# Mutations in a minibinder against a probable phage tail fiber assembly protein

The target was the probable tail fiber assembly protein of Acyrthosiphon pisum secondary endosymbiont phage 1.

Target sequence: MDCNRMVIMNSVNEETYYFGQRKLAWFAGSMKKDYIEAGSWDDKAKAVPYSVYREFALNPAPIGKTLGISEKGDPIWVDIPPKTKHQLITEAEDKKSGLMQGAREVISPLQDAIDLEMATQEETQKLTAWKRYRVLLNRLDTSNAPDIDWPKKPE

Starting binder sequence: MNLEGYRIIQVVTFPLDISSKEVIEEAREMGYEVLDVKRYYEDGIFILYITARFKGKEVLIIFIRNSNNAKLFPYLKIPER

This is the structural model for those sequences.
Amino acid sequence: MDCNRMVIMNSVNEETYYFGQRKLAWFAGSMKKDYIEAGSWDDKAKAVPYSVYREFALNPAPIGKTLGISEKGDPIWVDIPPKTKHQLITEAEDKKSGLMQGAREVISPLQDAIDLEMATQEETQKLTAWKRYRVLLNRLDTSNAPDIDWPKKPE
Amino acid sequence: MNLEGYRIIQVVTFPLDISSKEVIEEAREMGYEVLDVKRYYEDGIFILYITARFKGKEVLIIFIRNSNNAKLFPYLKIPER
């Protein structure tokens, strides 16, 4: 094996990942000092092989499963319990807030174009449609989750 | 969201019993100076990006909730040290 190739591969693959046993959290080992200074390091964090990190941190959970922790402190997939009314409301709030952020990101540059008198007719019409969408989103009452009439996203 | 230039502190999956507002407030109580909050939602994946300063360092904390068991996109590039 070429020693130069080993050095290059080692520098690419030197990151060690940790799984936090006290919270369902993931840590990059190269940043351990930063986590400690930030007060976020888990002193029970457990180093895991990259294959474990890939499966549990980077891949979606299998259908019907969510991330859990075993008695030994290892990540595992556990069954998703039935959702409570509170959890359904939280899901709806997540969706509403994410869609509101997306709308703001579309609206902002279109509004700049209007403000600078540079907007095309097409941009003006798009702005109107997205502002209407944002108004309708903002008015949604998430307390009726999951029975919510989500407005249709403009093209 | 542009993630270049940030040191990612942690990626956290979090239960539906805790709201994004509560997570942000907990970060403030722990001493993070919250500089910006971004939210992303698509196909049952919710991501909360918290940009903060802690003890003079700018950091990024990523909270992920996969409420529909949807495929998680790879968000986890390790920034340069």

All structures and changes in binding were predicted, not measured.

## Round 1: T13S + R39Y + R65K

In the starting binder, Thr13 grazed target Leu24, Arg39 rested against target Ser97, and Arg65 formed a salt bridge with target Asp94. Versus this parent, T13S + R39Y + R65K was predicted to bind worse. The variant could not be placed reliably on the target, leaving the cause unresolved, and it was dropped.

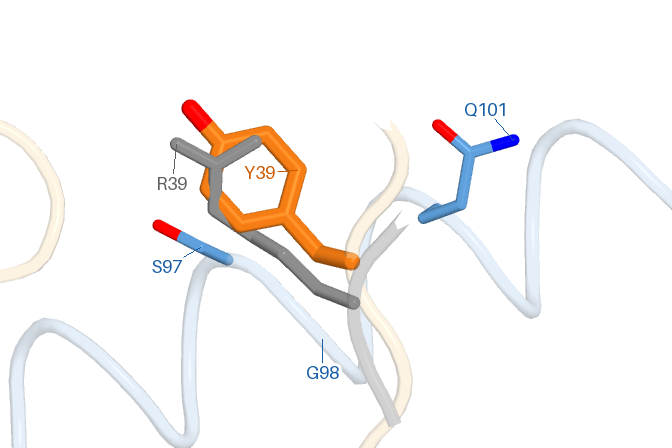
R39Y beside target Ser97, Gly98 and Gln101, with the old side chain gray, the new one orange and target residues blue. Each close-up shows one of several predicted models, with close polar atoms joined by dashes; the discussion ignores those that don't recur across predictions.

## Round 2: Q10H

Gln10, in the binder's first strand, lay against target Phe27. Predicted affinity for the Q10H variant rose sharply, and it became the parent.

His10 contacted both Phe27 and Tyr35 of the target, and the binder shifted. Its Ile9 gained a backbone hydrogen bond with target Ala28 and its Val11 met target Trp26, while its Arg7 lost a salt bridge to target Asp34. The flat imidazole ring probably suited its two aromatic neighbors better than a flexible amide, helping the strand pair with the target's own.

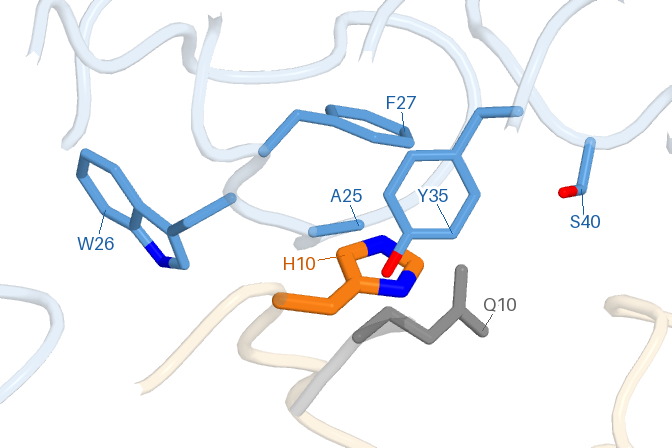
Q10H with target Trp26, Phe27 and Tyr35.

## Round 3: V12M + F54L + K77R

Binder Val12 brushed target Leu24 and Ala25, and Phe54, in the binder's third strand, sat against target Met31, Asp34, Tyr35 and Ala38. Binder Lys77 had no stable contact. In the prediction, V12M + F54L + K77R left the binder about as able to bind the target, and the parent was retained.

Met12 reached target Lys23 and Ala25, whereas Leu54 only skimmed target Met31. Gains and losses may have canceled.

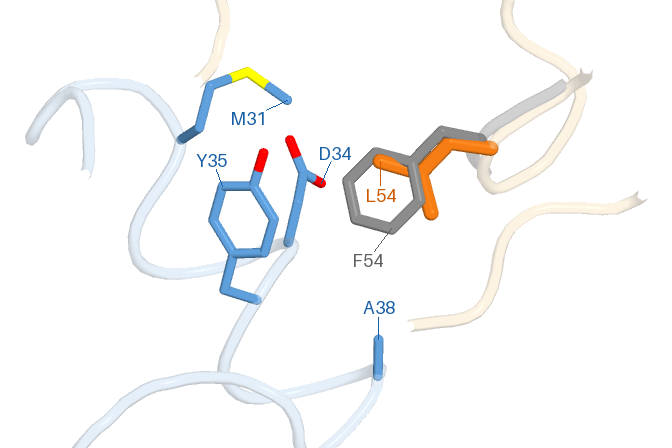
F54L with target Met31, Asp34, Tyr35 and Ala38.

## Round 4: V12M + F54L

The binder's lightly engaged Val12 and helix-facing Phe54 were replaced again, with Lys77 unchanged. Introducing V12M + F54L lowered predicted binding, and the pair was discarded.

Met12 made the same contacts as before, Leu54 only grazed target Ala38, and binder Ile9 lost its backbone bond to target Ala28. Leucine may have been too small to cover the helix, although it was never tested alone. Arg77 had made no stable contact in round 3, so its apparent compensation there was unexplained.

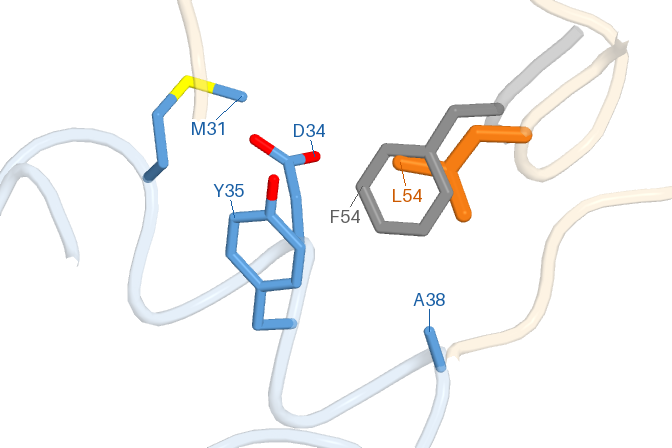
F54L beside the target helix bearing Met31, Asp34, Tyr35 and Ala38.

## Round 5: I9F + I64Q

Binder Ile9 paired with the backbone of target Ala28 and touched target Met31. Ile64, in the binder's fourth strand, had no lasting contact. Against the target, the I9F + I64Q form was predicted to perform better than the parent, which it replaced.

Phe9 kept both interactions and also leaned on target Ala28. The larger hydrophobic surface may have helped, but its effect could not be separated from that of I64Q.

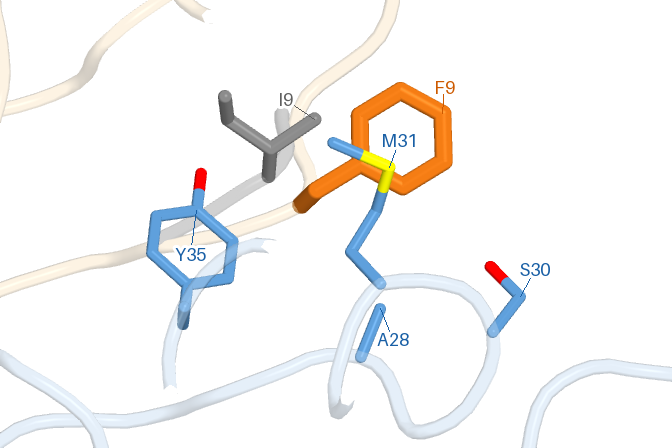
I9F with target Ala28, Ser30, Met31 and Tyr35.

## Round 6: F9I + D43N + P74A

Binder Phe9, which lay against target Ala28 and Met31, reverted to isoleucine. Neither Asp43, in a binder loop, nor Pro74, in its fifth strand, consistently touched the target. F9I + D43N + P74A appeared beneficial to predicted binding and gave the next parent.

Ile9 retained the backbone bond and the contact with target Met31, so a ring was evidently dispensable. Asn43 and Ala74 made no stable contacts that would explain the gain. Removing proline might have regularized the strand, but no variant isolated this change.

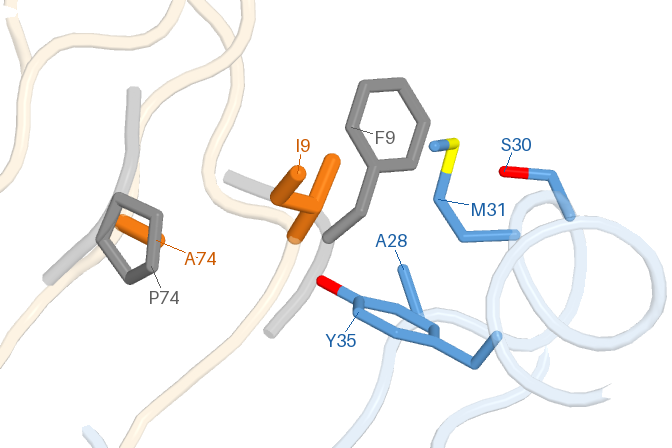
F9I and P74A, shown with target Ala28, Ser30, Met31 and Tyr35.

## Round 7: V11R

Binder Val11 shared a backbone hydrogen bond with target Trp26 and nestled against that residue and target Ala57. Versus the parent, V11R was predicted to bind worse and was not kept.

Arg11 hydrogen-bonded to target Tyr53 but lost target Ala57, and the backbone bond between binder Ile9 and target Ala28 disappeared. A long, charged side chain in this largely nonpolar site probably disturbed the strand pairing.

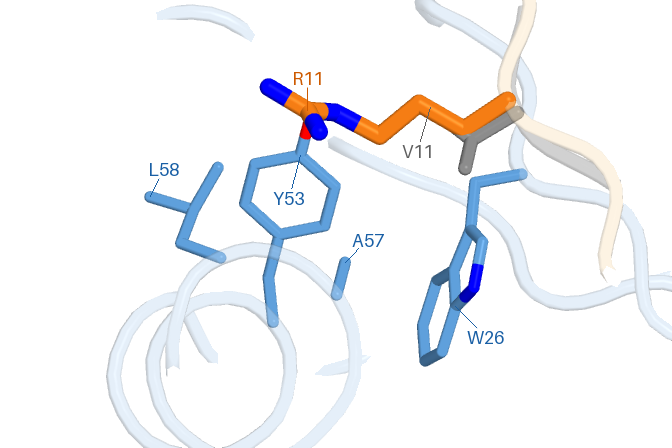
V11R with target Trp26, Tyr53, Ala57 and Leu58.

## Round 8: V11F + R39N + Y41D

Binder Val11 touched target Trp26 and Ala57. In the binder's second strand, Arg39 met target Ser97, and Tyr41 covered target Lys95, Gly98 and Leu99. Predicted affinity for the V11F + R39N + Y41D variant fell steeply, so the parent stood.

Phe11 preserved the valine's contacts, Asn39 hydrogen-bonded to target Ser97, and Asp41 no longer reached target Lys95. Placing a carboxylate against glycine and leucine was plausibly costly, though the other two mutations may have contributed.

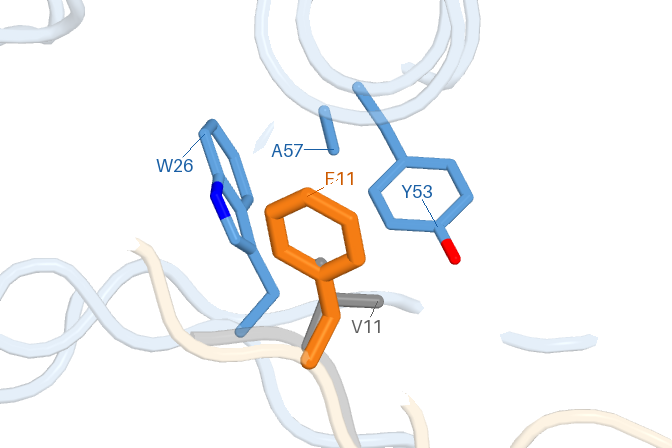
V11F with target Trp26, Tyr53 and Ala57.

## Round 9: R7H + S19Y

Binder Arg7 formed a salt bridge with target Glu15 and a hydrogen bond with target Ser30. Ser19, in a binder loop, scarcely reached target Thr90. R7H + S19Y was expected to leave the binder about as able to bind the target, and it was not adopted.

His7 hydrogen-bonded to target Glu15 and touched target Val12, while Tyr19 met target Glu93. These contacts may have offset the lost salt bridge.

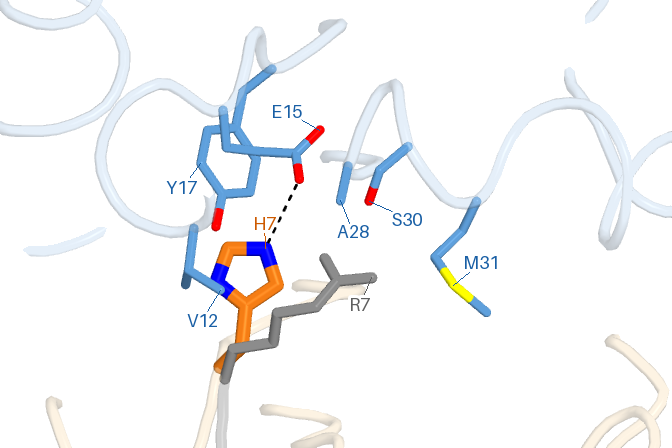
R7H with target Val12, Glu15, Tyr17 and Ser30.

## Round 10: I8D + M30Y

Binder Ile8 made glancing contact with target Ala28, Tyr53 and Leu58. Met30, in the binder's helix, lay against target Phe27, Tyr35 and Ser40. Introducing I8D + M30Y left predicted binding essentially intact, and the parent remained.

Asp8 formed hydrogen bonds with target Tyr53 and, through its backbone, target Tyr17. Tyr30 lost target Tyr35 but kept the other two neighbors. The new polar bonds may only have repaid the cost of removing water from aspartate.

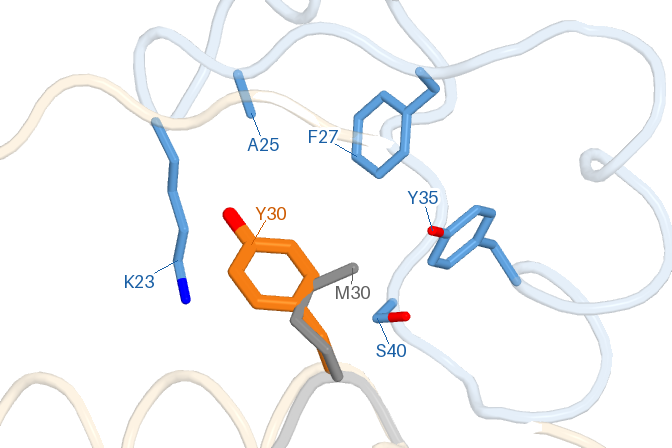
M30Y with target Phe27, Tyr35 and Ser40.

## Round 11: M30L + K55N

Besides contacting target Phe27, Tyr35 and Ser40, binder Met30 hydrogen-bonded to that serine through its backbone. Lys55, in a binder loop, touched target Asp34 and formed a salt bridge with target Glu37. The M30L + K55N form was computed to perform on a par with the parent and was set aside.

Leu30 kept the backbone bond and the contact with target Tyr35, while Asn55 hydrogen-bonded to both acidic residues. A neutral donor may therefore have been an adequate substitute for the charge.

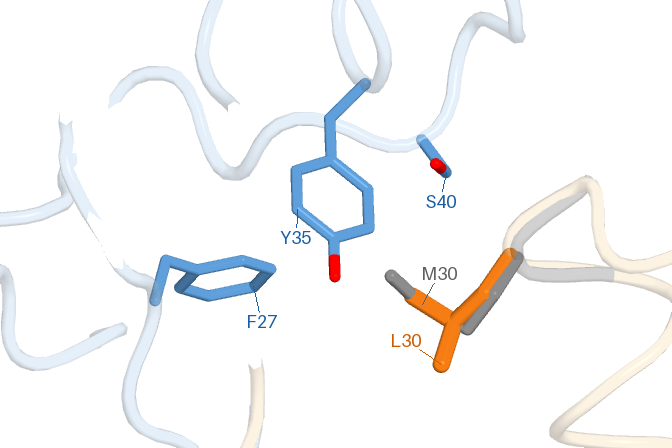
M30L with target Phe27, Tyr35 and Ser40.

## Round 12: F46H

Phe46, in the binder's third strand, rested on target Asp94. F46H appeared detrimental to predicted binding and was dropped.

His46 kept that contact and added a hydrogen bond to the backbone of target Asp94. Because a helical backbone is already largely hydrogen-bonded, the addition probably offered too little to replace the larger nonpolar ring.

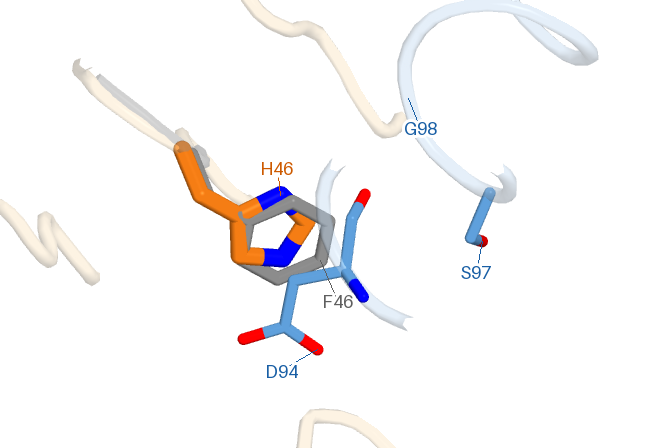
F46H with target Asp94, Ser97 and Gly98.

## Round 13: R7K

Binder Arg7, which engaged target Glu15 and Ser30, was next changed alone. Versus the parent, R7K was predicted to bind about equally well, and arginine was retained. Lys7 reproduced both the salt bridge and the hydrogen bond, suggesting that the site did not specifically require a guanidinium group.

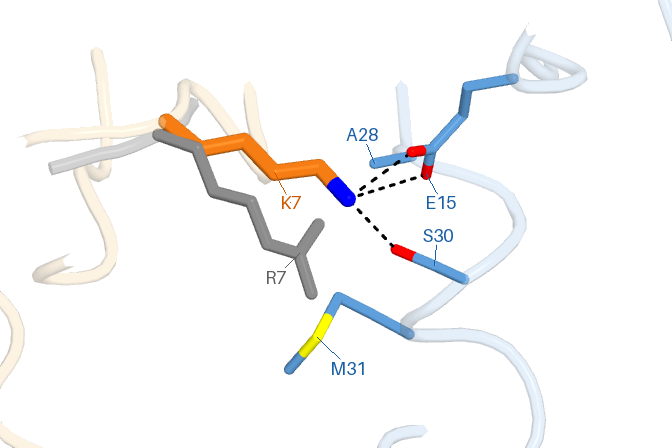
R7K with target Glu15, Ala28, Ser30 and Met31.

## Round 14: T13M + L16Q

Binder Thr13 paired with the backbone of target Leu24 and touched target Leu67. Leu16, in the following binder loop, lay against target Gln87. T13M + L16Q appeared inconsequential for predicted binding and was not carried forward.

Met13 preserved both interactions, while Gln16 only brushed target Thr66, Ile80 and Gln87. The tolerance probably reflected a backbone bond that either side chain could support and a modest role for the loop contact.

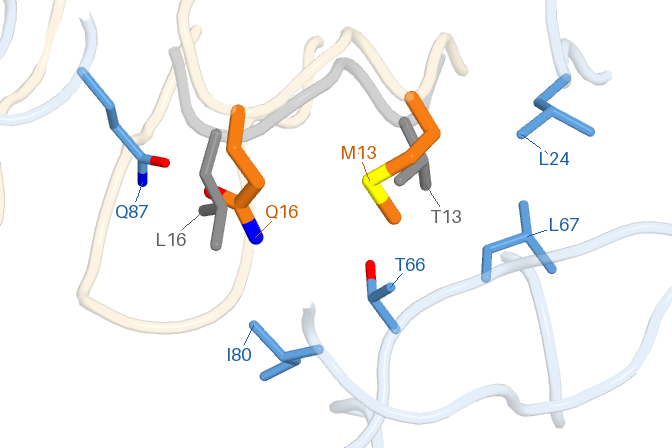
T13M and L16Q with target Leu24, Thr66, Leu67, Ile80 and Gln87.

## Final design: Q10H + D43N + I64Q + P74A

The best design emerged in round 6 and was predicted to bind far better than the starting binder, with a confidently modelled interface.

Final binder sequence: MNLEGYRIIHVVTFPLDISSKEVIEEAREMGYEVLDVKRYYENGIFILYITARFKGKEVLIIFQRNSNNAKLFAYLKIPER

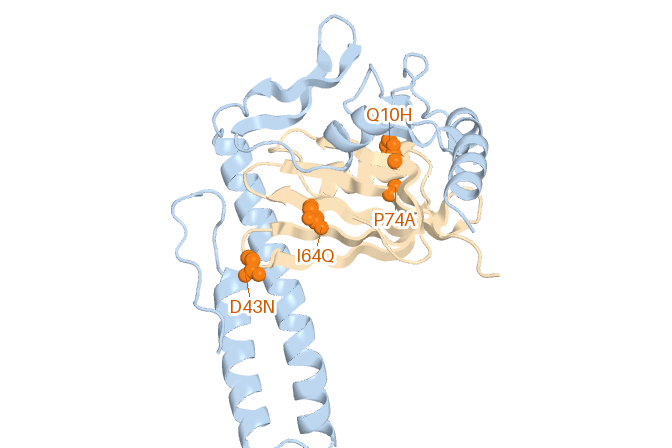
The final complex, with the target pale blue, the binder pale orange and side chains that differ from the start as orange spheres.

The predictions favored a binder whose first strand paired, through Ile9, Val11 and Thr13, with the backbone of target Ala28, Trp26 and Leu24. Histidine at binder position 10, beside target Phe27, gave the only gain traced to a single mutation. Hydrophobic residues suited position 9, and compact valine fared best at 11. On either side, the favored designs set aromatic rings against target helices: binder Phe54 near target Met31 and Tyr35, and binder Tyr41 and Phe46 along target Asp94 to Leu99.

Binder positions 7 and 55 accepted different hydrogen-bond donors facing target carboxylates, and position 30 accepted methionine, leucine or tyrosine. Binder Asn43, Gln64 and Ala74 accompanied gains without stable target contacts. The predictions argued against arginine at binder position 11 and histidine at 46 and, less certainly because other mutations were present, against aspartate at 41 and leucine at 54. Overall, they favored preserving strand pairing and nonpolar coverage over trading either for an extra hydrogen bond.